# Fitting a nanobody to a DUF1569 protein

The target is a DUF1569 domain-containing protein from Acidobacteriota.

Target sequence: MKSLFNPADRESLSHRLAALEPDAQRQWGKMDPAQMLKHCSIALGDLLGDRSVKQAFLGKLITPLIRGQIFGEKPFRRNSPTDPIYVVSDLQDFEAERTRLATLIDRVVQRGAAKTEGRVHPFFGRLSGDQWGRLIYKHFDHHLRQFGV

Starting nanobody: QVQLVESGGGLVQAGGSLRLSCAVSGRTSSNLAVGWFRQAPGKEREFVAGILWRGDNTYVADSAKGRFTISRDNAKNSVYLQMDSLKPEDTALYYCAAAFFDVIVLFGGGKPYSYWGQGTQVTVSS

This is the structural model for those sequences.
Amino acid sequence: MKSLFNPADRESLSHRLAALEPDAQRQWGKMDPAQMLKHCSIALGDLLGDRSVKQAFLGKLITPLIRGQIFGEKPFRRNSPTDPIYVVSDLQDFEAERTRLATLIDRVVQRGAAKTEGRVHPFFGRLSGDQWGRLIYKHFDHHLRQFGV
Amino acid sequence: QVQLVESGGGLVQAGGSLRLSCAVSGRTSSNLAVGWFRQAPGKEREFVAGILWRGDNTYVADSAKGRFTISRDNAKNSVYLQMDSLKPEDTALYYCAAAFFDVIVLFGGGKPYSYWGQGTQVTVSS
């Protein structure tokens, strides 16, 4: 199982992030590399925030039915629409966004699985630290693949 | 597009049974979840039971576990909620819902595409 909390997997993601070019060709979706980096930062910012989060009510229908898919080894499927609140259209700051994402990743890793345990995802609900590590890895891996890295 | 039509609601005494049907029409896919939600007057809508359109995965909310069963008949493009041992607390407007989903979209804070029926009333007398 790949996980952000596994050092080798984190190093692999860090290498891939460093290889990302500001003009990399997207393989699917609508975001450019800087927009994708900011999108990933927003997702981690929600995890790192202190605000209480309740699960969206359609998550109660979907999440129990697909637990094997979301925590399994298979990569996520591509060509998914993103909620407009998480779609980023600002094109300015590739290097700033890469640095910001790296900082957020470091903060999540320093907290570790134990301090991430039981935090609530707005759609998937309460997750273990291990589940968070696996989901974050799969999400970041998906978007790196989106740009050929 | 998907359309959902509920049927099978009605008045029943406590301890009785009803079977709700949800006819699903339009394009479906492997990443479609179909389920039942309910809303009593003055209360928030709550999840009851769900099923994947493909595969055998089902899930029933704790409040209905052991009493309600969800099933699917793809030949009839229908999802069923068998409700047994009904209680007055089960009185609500029951909605069929269908959601097309993508795990990446959901993890990143996006939302599924969802479709809802008009609802069918279930009334359980004491």

Numbering runs sequentially along each chain, without an antibody scheme. The site combines a greasy helical stretch, target F57 to I66, with an aromatic-rich patch that includes F76, F123, F124 and H139. The binder's framework and CDRs meet the stretch, and CDR3 reaches into the patch.

All structures and effects here are model predictions, untested by experiment. Each mutant is made from, and compared with, the best design so far.

## CDR3 and the aromatic patch

Binder D102 grazes target S80, and binder G110 grazes target Y86. True or false: D102H/G110A binds less tightly than the starting design? False; predicted binding is roughly equal. H102 hydrogen-bonds to target N79 and D83, and A110 rests on Y86, but these contacts bring no net gain, so the starting design stays.

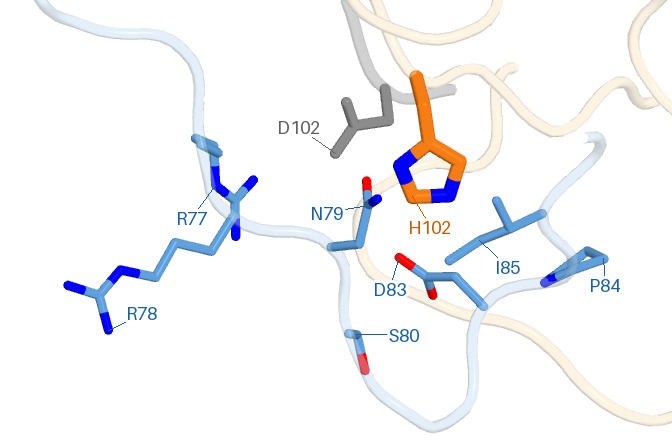
D102H near target N79, S80 and D83, with the old side chain gray, the new one orange and target residues blue. In every panel, a dashed line is a polar contact in that particular model; only those that persist from model to model count as bonds in the text.

Binder N31 has no steady contact, L52 lies on target L65, and D102 skims target S80. Following N31T/L52W/D102Q, how does binding compare? It is predicted to be far worse. No reliable bound structure emerges, so the cause is unclear.

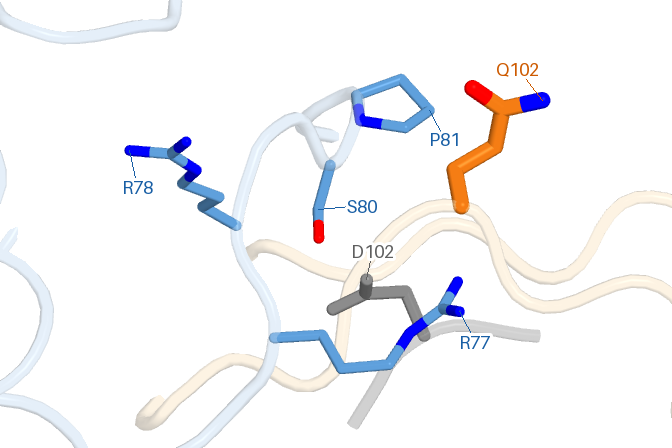
D102Q near target R78 and S80, overlaid on the earlier pose.

Binder N31 and V105 lack steady partners, while F107 nestles among target H121, F124, W132, L135, I136 and H139, its backbone hydrogen-bonded to H121. Is N31L/V105D/F107I worth pursuing? No, predicted binding is far worse, with no convincing pose. Adding charge beside a greasy patch, or branching near the backbone at 107, could be responsible.

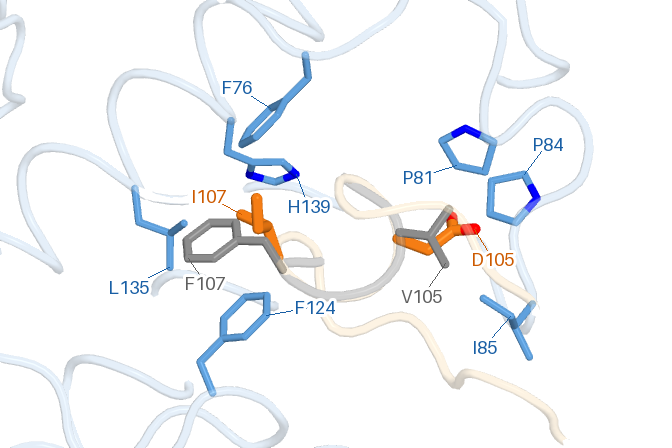
F107I and V105D among target F76, P84, F124 and H139.

N31L/V103S/I104G again changes the unpartnered binder N31, along with V103, which touches target I70 and F76, and I104, which touches target F76, H139 and H142. True or false: this mutant binds less tightly? True, and by a wide predicted margin. Its placement is uncertain, but stripping two hydrophobic side chains from F76 is a plausible cost.

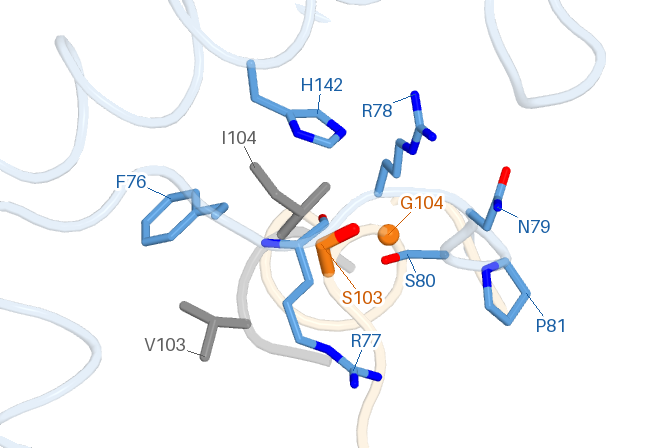
V103S and I104G near target F76 and H142, overlaid on the earlier pose.

## CDR2 and CDR3 across the site

Binder G50 sits lightly against target L61 and L65, and G110 against target Y86. How does G50L/G110T compare? It is expected to bind worse, and its position is unresolved. The larger side chains may crowd places where glycine fits.

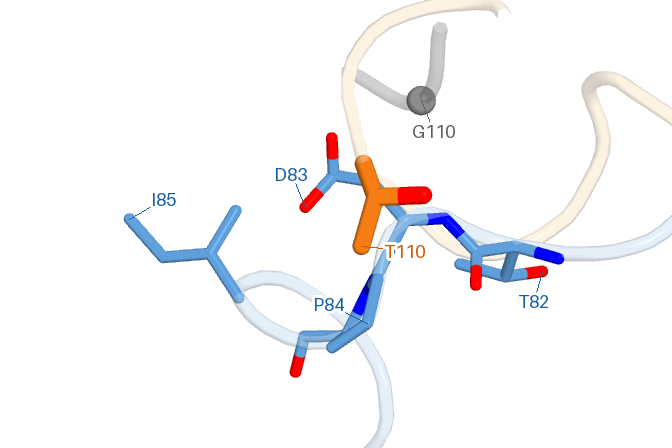
G110T near target D83 and P84, overlaid on the earlier pose.

Binder L52 covers target L65, I104 meets target F76, H139 and H142, and L106 lies on target F123 and F124. Is L52F/I104M/L106H worth pursuing? No, modelled binding is worse, with no dependable pose. Polar histidine may suit two phenylalanines poorly, though all three mutations remain suspects.

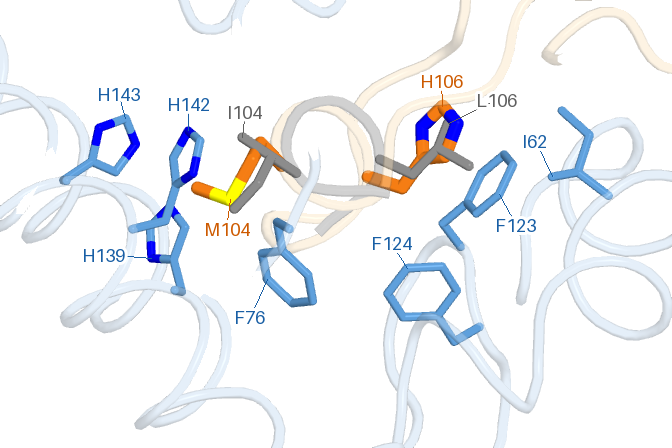
I104M and L106H among target F76, F123, F124 and H142.

Binder Y59 rests on target P64, and I104 on target F76, H139 and H142. True or false: Y59W/I104Y binds less tightly? True, the prediction is weaker binding. Both side chains grow, but without a trustworthy complex neither can be singled out.

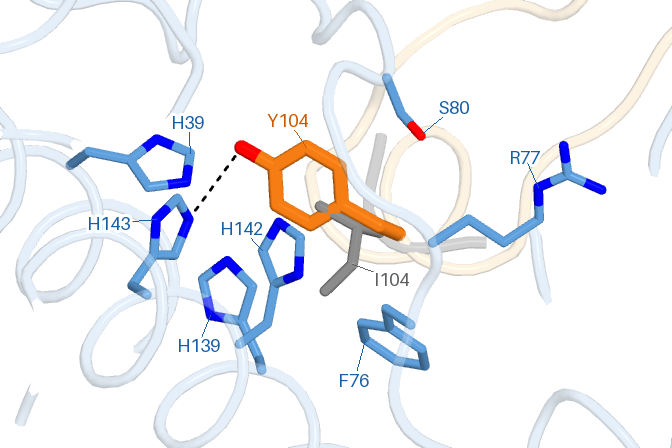
I104Y near target F76, H139 and H142.

Binder G35, I51 and G108 only brush the target, at L61, L65 and the H39/H139 pair respectively. Following G35A/I51L/G108N, how does the binder fare? Computed binding is worse, and no clear pose forms. Filling the glycine positions might disturb the fold or the fit.

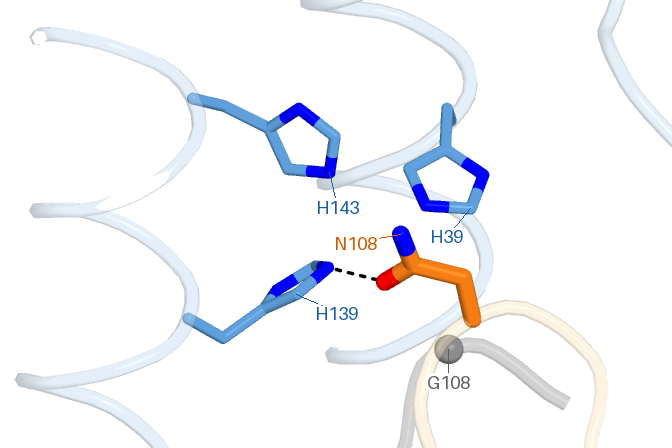
G108N beside target H39, H139 and H143.

Binder G50 skims target L61 and L65, L106 contacts target F123 and F124, and S114 grazes target L58. Is G50R/L106F/S114D worth pursuing? No, it is predicted to bind far worse. The arrangement is uncertain, but two new charges beside leucines could be costly, as could the added bulk at 106.

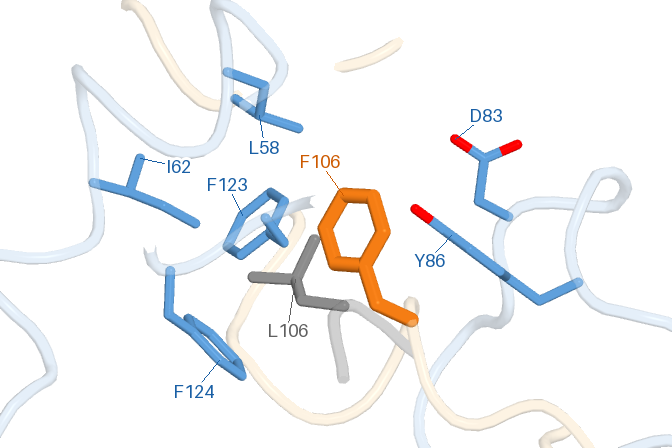
L106F near target I62, F123 and F124.

Binder V34 has slight contact with target L61, and G108 with target H39 and H139. True or false: V34G/G108L binds less tightly? True, according to the prediction, which yields no firm pose. Both polar and greasy replacements of G108 have now appeared in weaker mutants, suggesting limited room, though losing V34 could also loosen the nanobody's core.

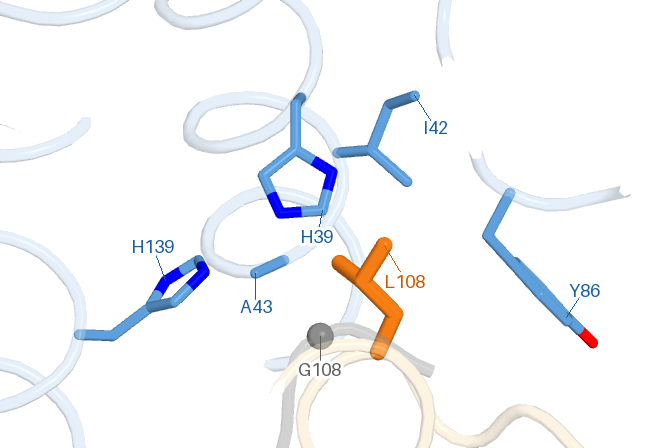
G108L near target H39, I42 and H139.

Binder G50 lies just within reach of target L61 and L65, while Y113 has no steady partner. How does G50F/Y113F compare? Predicted binding is worse, without a settled pose. Leucine, arginine and phenylalanine at 50 all accompany losses, hinting that size is the problem.

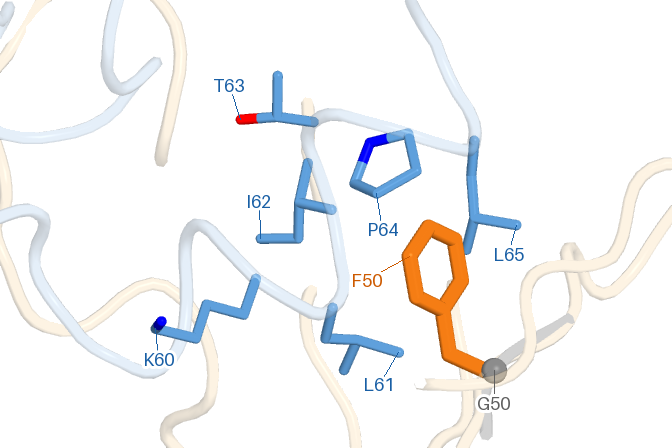
G50F near target L61 and L65, overlaid on the earlier pose.

## CDR3 from base to tip

Binder A97 grazes target L61, and D102 grazes target S80. Is A97L/D102E worth pursuing? Not for binding, which is predicted to be about unchanged. L97 reaches target L58 and E102 hydrogen-bonds to S80, but binder F37 loses L58, perhaps offsetting them. The starting design remains the best so far.

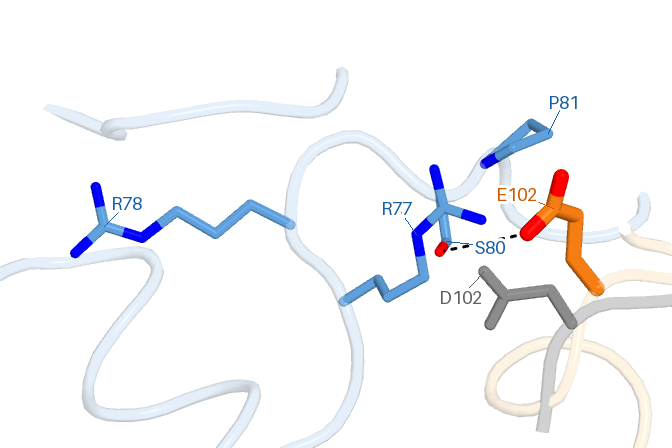
D102E beside target R78 and S80.

Binder L106 touches target F123 and F124, F107 sits among target H121, F124, W132, L135, I136 and H139, and Y113 is unpartnered. True or false: L106V/F107L/Y113D binds less tightly? False; it is predicted to bind more tightly, and all three mutations are carried forward.

V106 keeps both phenylalanines. L107 retains target F124, L135 and H139 and gains F76, but loses the rest, including the H121 hydrogen bond. D113 lands near the like-charged target D83. These contacts do not readily explain the gain, though smaller hydrophobic side chains may let the loop seat better.

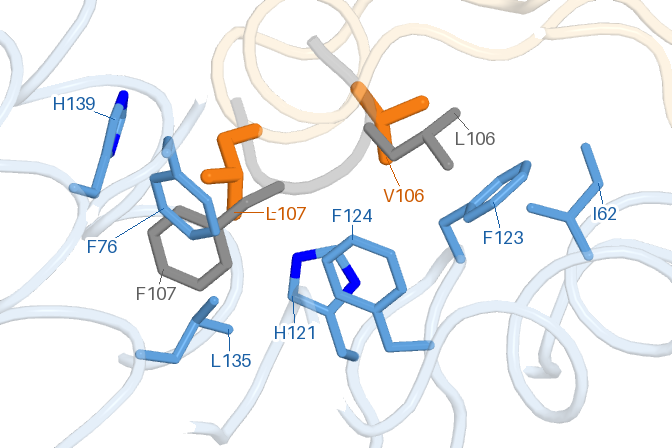
F107L and L106V among target F76, F123, F124, L135 and H139.

In this design, binder L52 touches target L65, I104 touches target F76 and H142, and V105 touches target T82 and Y86. Following L52T/I104G/V105T, how does binding compare? It is expected to be far worse, with no credible pose. All three mutations remove hydrophobic surface, and both mutants containing I104G fall steeply, suggesting that this isoleucine matters.

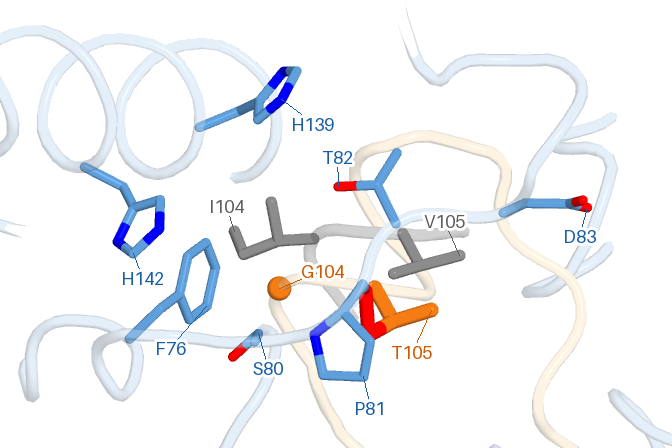
V105T and I104G near target F76, T82 and H142.

Binder A99 contacts target L58 and I62, and the backbone of K111 hydrogen-bonds to target Y86. Is A99G/K111R worth pursuing? Yes, predicted binding is far better, and both mutations are kept.

R111 forms a salt bridge with target D46 and lies against P122. G99 only brushes its former partners, while binder A33 gains target I62 and binder F37 gains target K60. Arginine's long reach and broad charged tip probably suit D46, and glycine may let the helix settle closer, but their contributions cannot be separated.

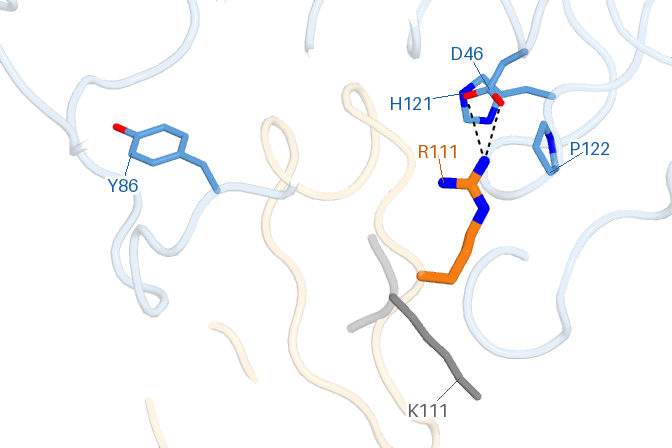
K111R with target D46, Y86 and P122.

## The helical stretch

Binder A33 sits against target L61 and I62, and L52 against target L65. True or false: A33M/L52W binds less tightly? True, modelled binding is weaker. M33 keeps I62 but trades L61 for L65, while W52 shifts to target I66. The extra bulk seems to displace a good fit.

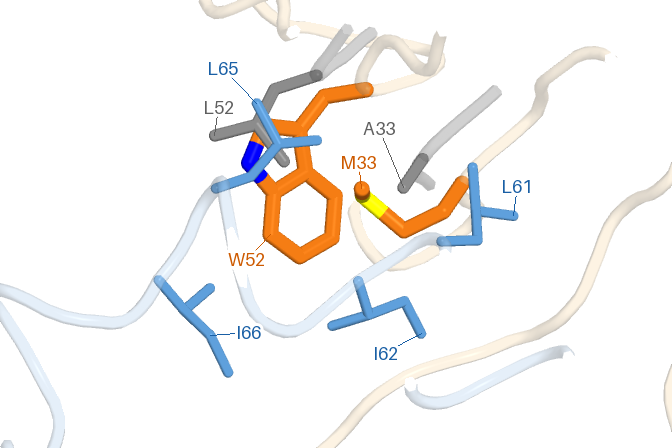
A33M and L52W along target L61, I62, L65 and I66.

Binder Y59 lies on target P64, and S114 on target L58. Following Y59W/S114I, how does the binder compare? It is predicted to bind better, and both mutations are kept.

W59 stays on P64, I114 spans target F57 and L58, and binder E44 gains a salt bridge with target K54. Isoleucine likely suits this greasy surface better than serine, and tryptophan offers proline a broader ring, though neither is isolated. W59's presence here makes I104Y the likelier culprit in Y59W/I104Y.

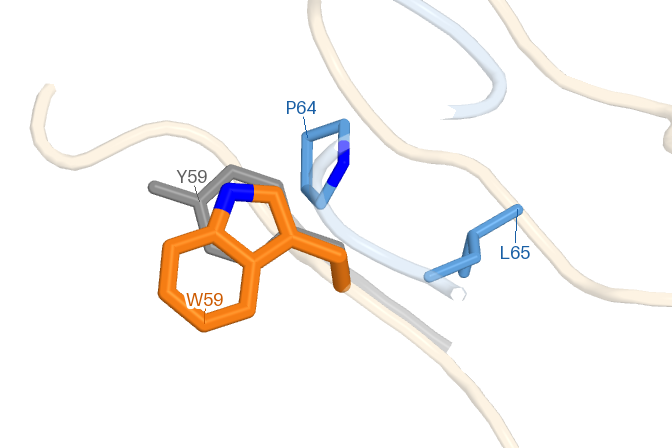
Y59W beside target P64 and L65.

## The whole interface

The best design overall carries Y59W/A99G/L106V/F107L/K111R/Y113D/S114I. It has a confidently modelled interface and is predicted to bind far better than the start.

Final nanobody: QVQLVESGGGLVQAGGSLRLSCAVSGRTSSNLAVGWFRQAPGKEREFVAGILWRGDNTWVADSAKGRFTISRDNAKNSVYLQMDSLKPEDTALYYCAAGFFDVIVVLGGGRPDIYWGQGTQVTVSS

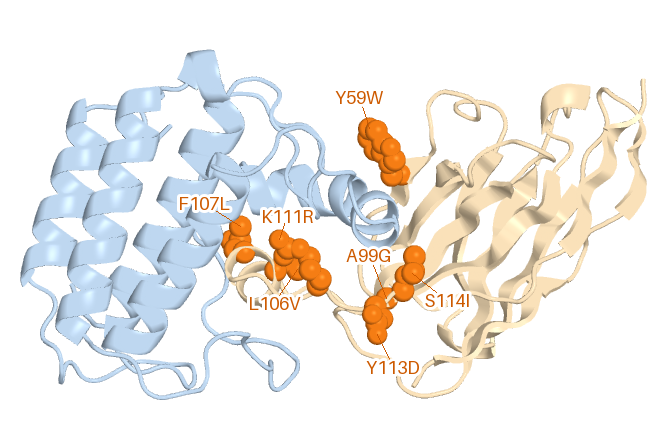
The final complex, with the target pale blue, the binder pale orange and side chains that differ from the start as orange spheres.

Along the target's helical stretch, the predictions favor hydrophobic cover: binder F37, F47, I114 and W116 around target F57 to L61, F101 on target I62 and I66, L52 on target L65, and an aromatic ring at 59 on target P64. In the aromatic patch they favor modest aliphatic side chains at binder 103 to 107, with I104 on target F76 and H142, V106 on target F123 and F124, and L107 against target L135 and H139. Salt bridges complete the modelled fit, from binder R111 to target D46 and binder E44 to target K54.

Because mutations always came in groups, the cautions are inferences. The predictions favor keeping binder 33, 50, 99 and 108 small, and they discourage enlarging L52, replacing I104, or making 105 and 106 polar. Extra hydrogen bonds from binder 102 bring no evident benefit.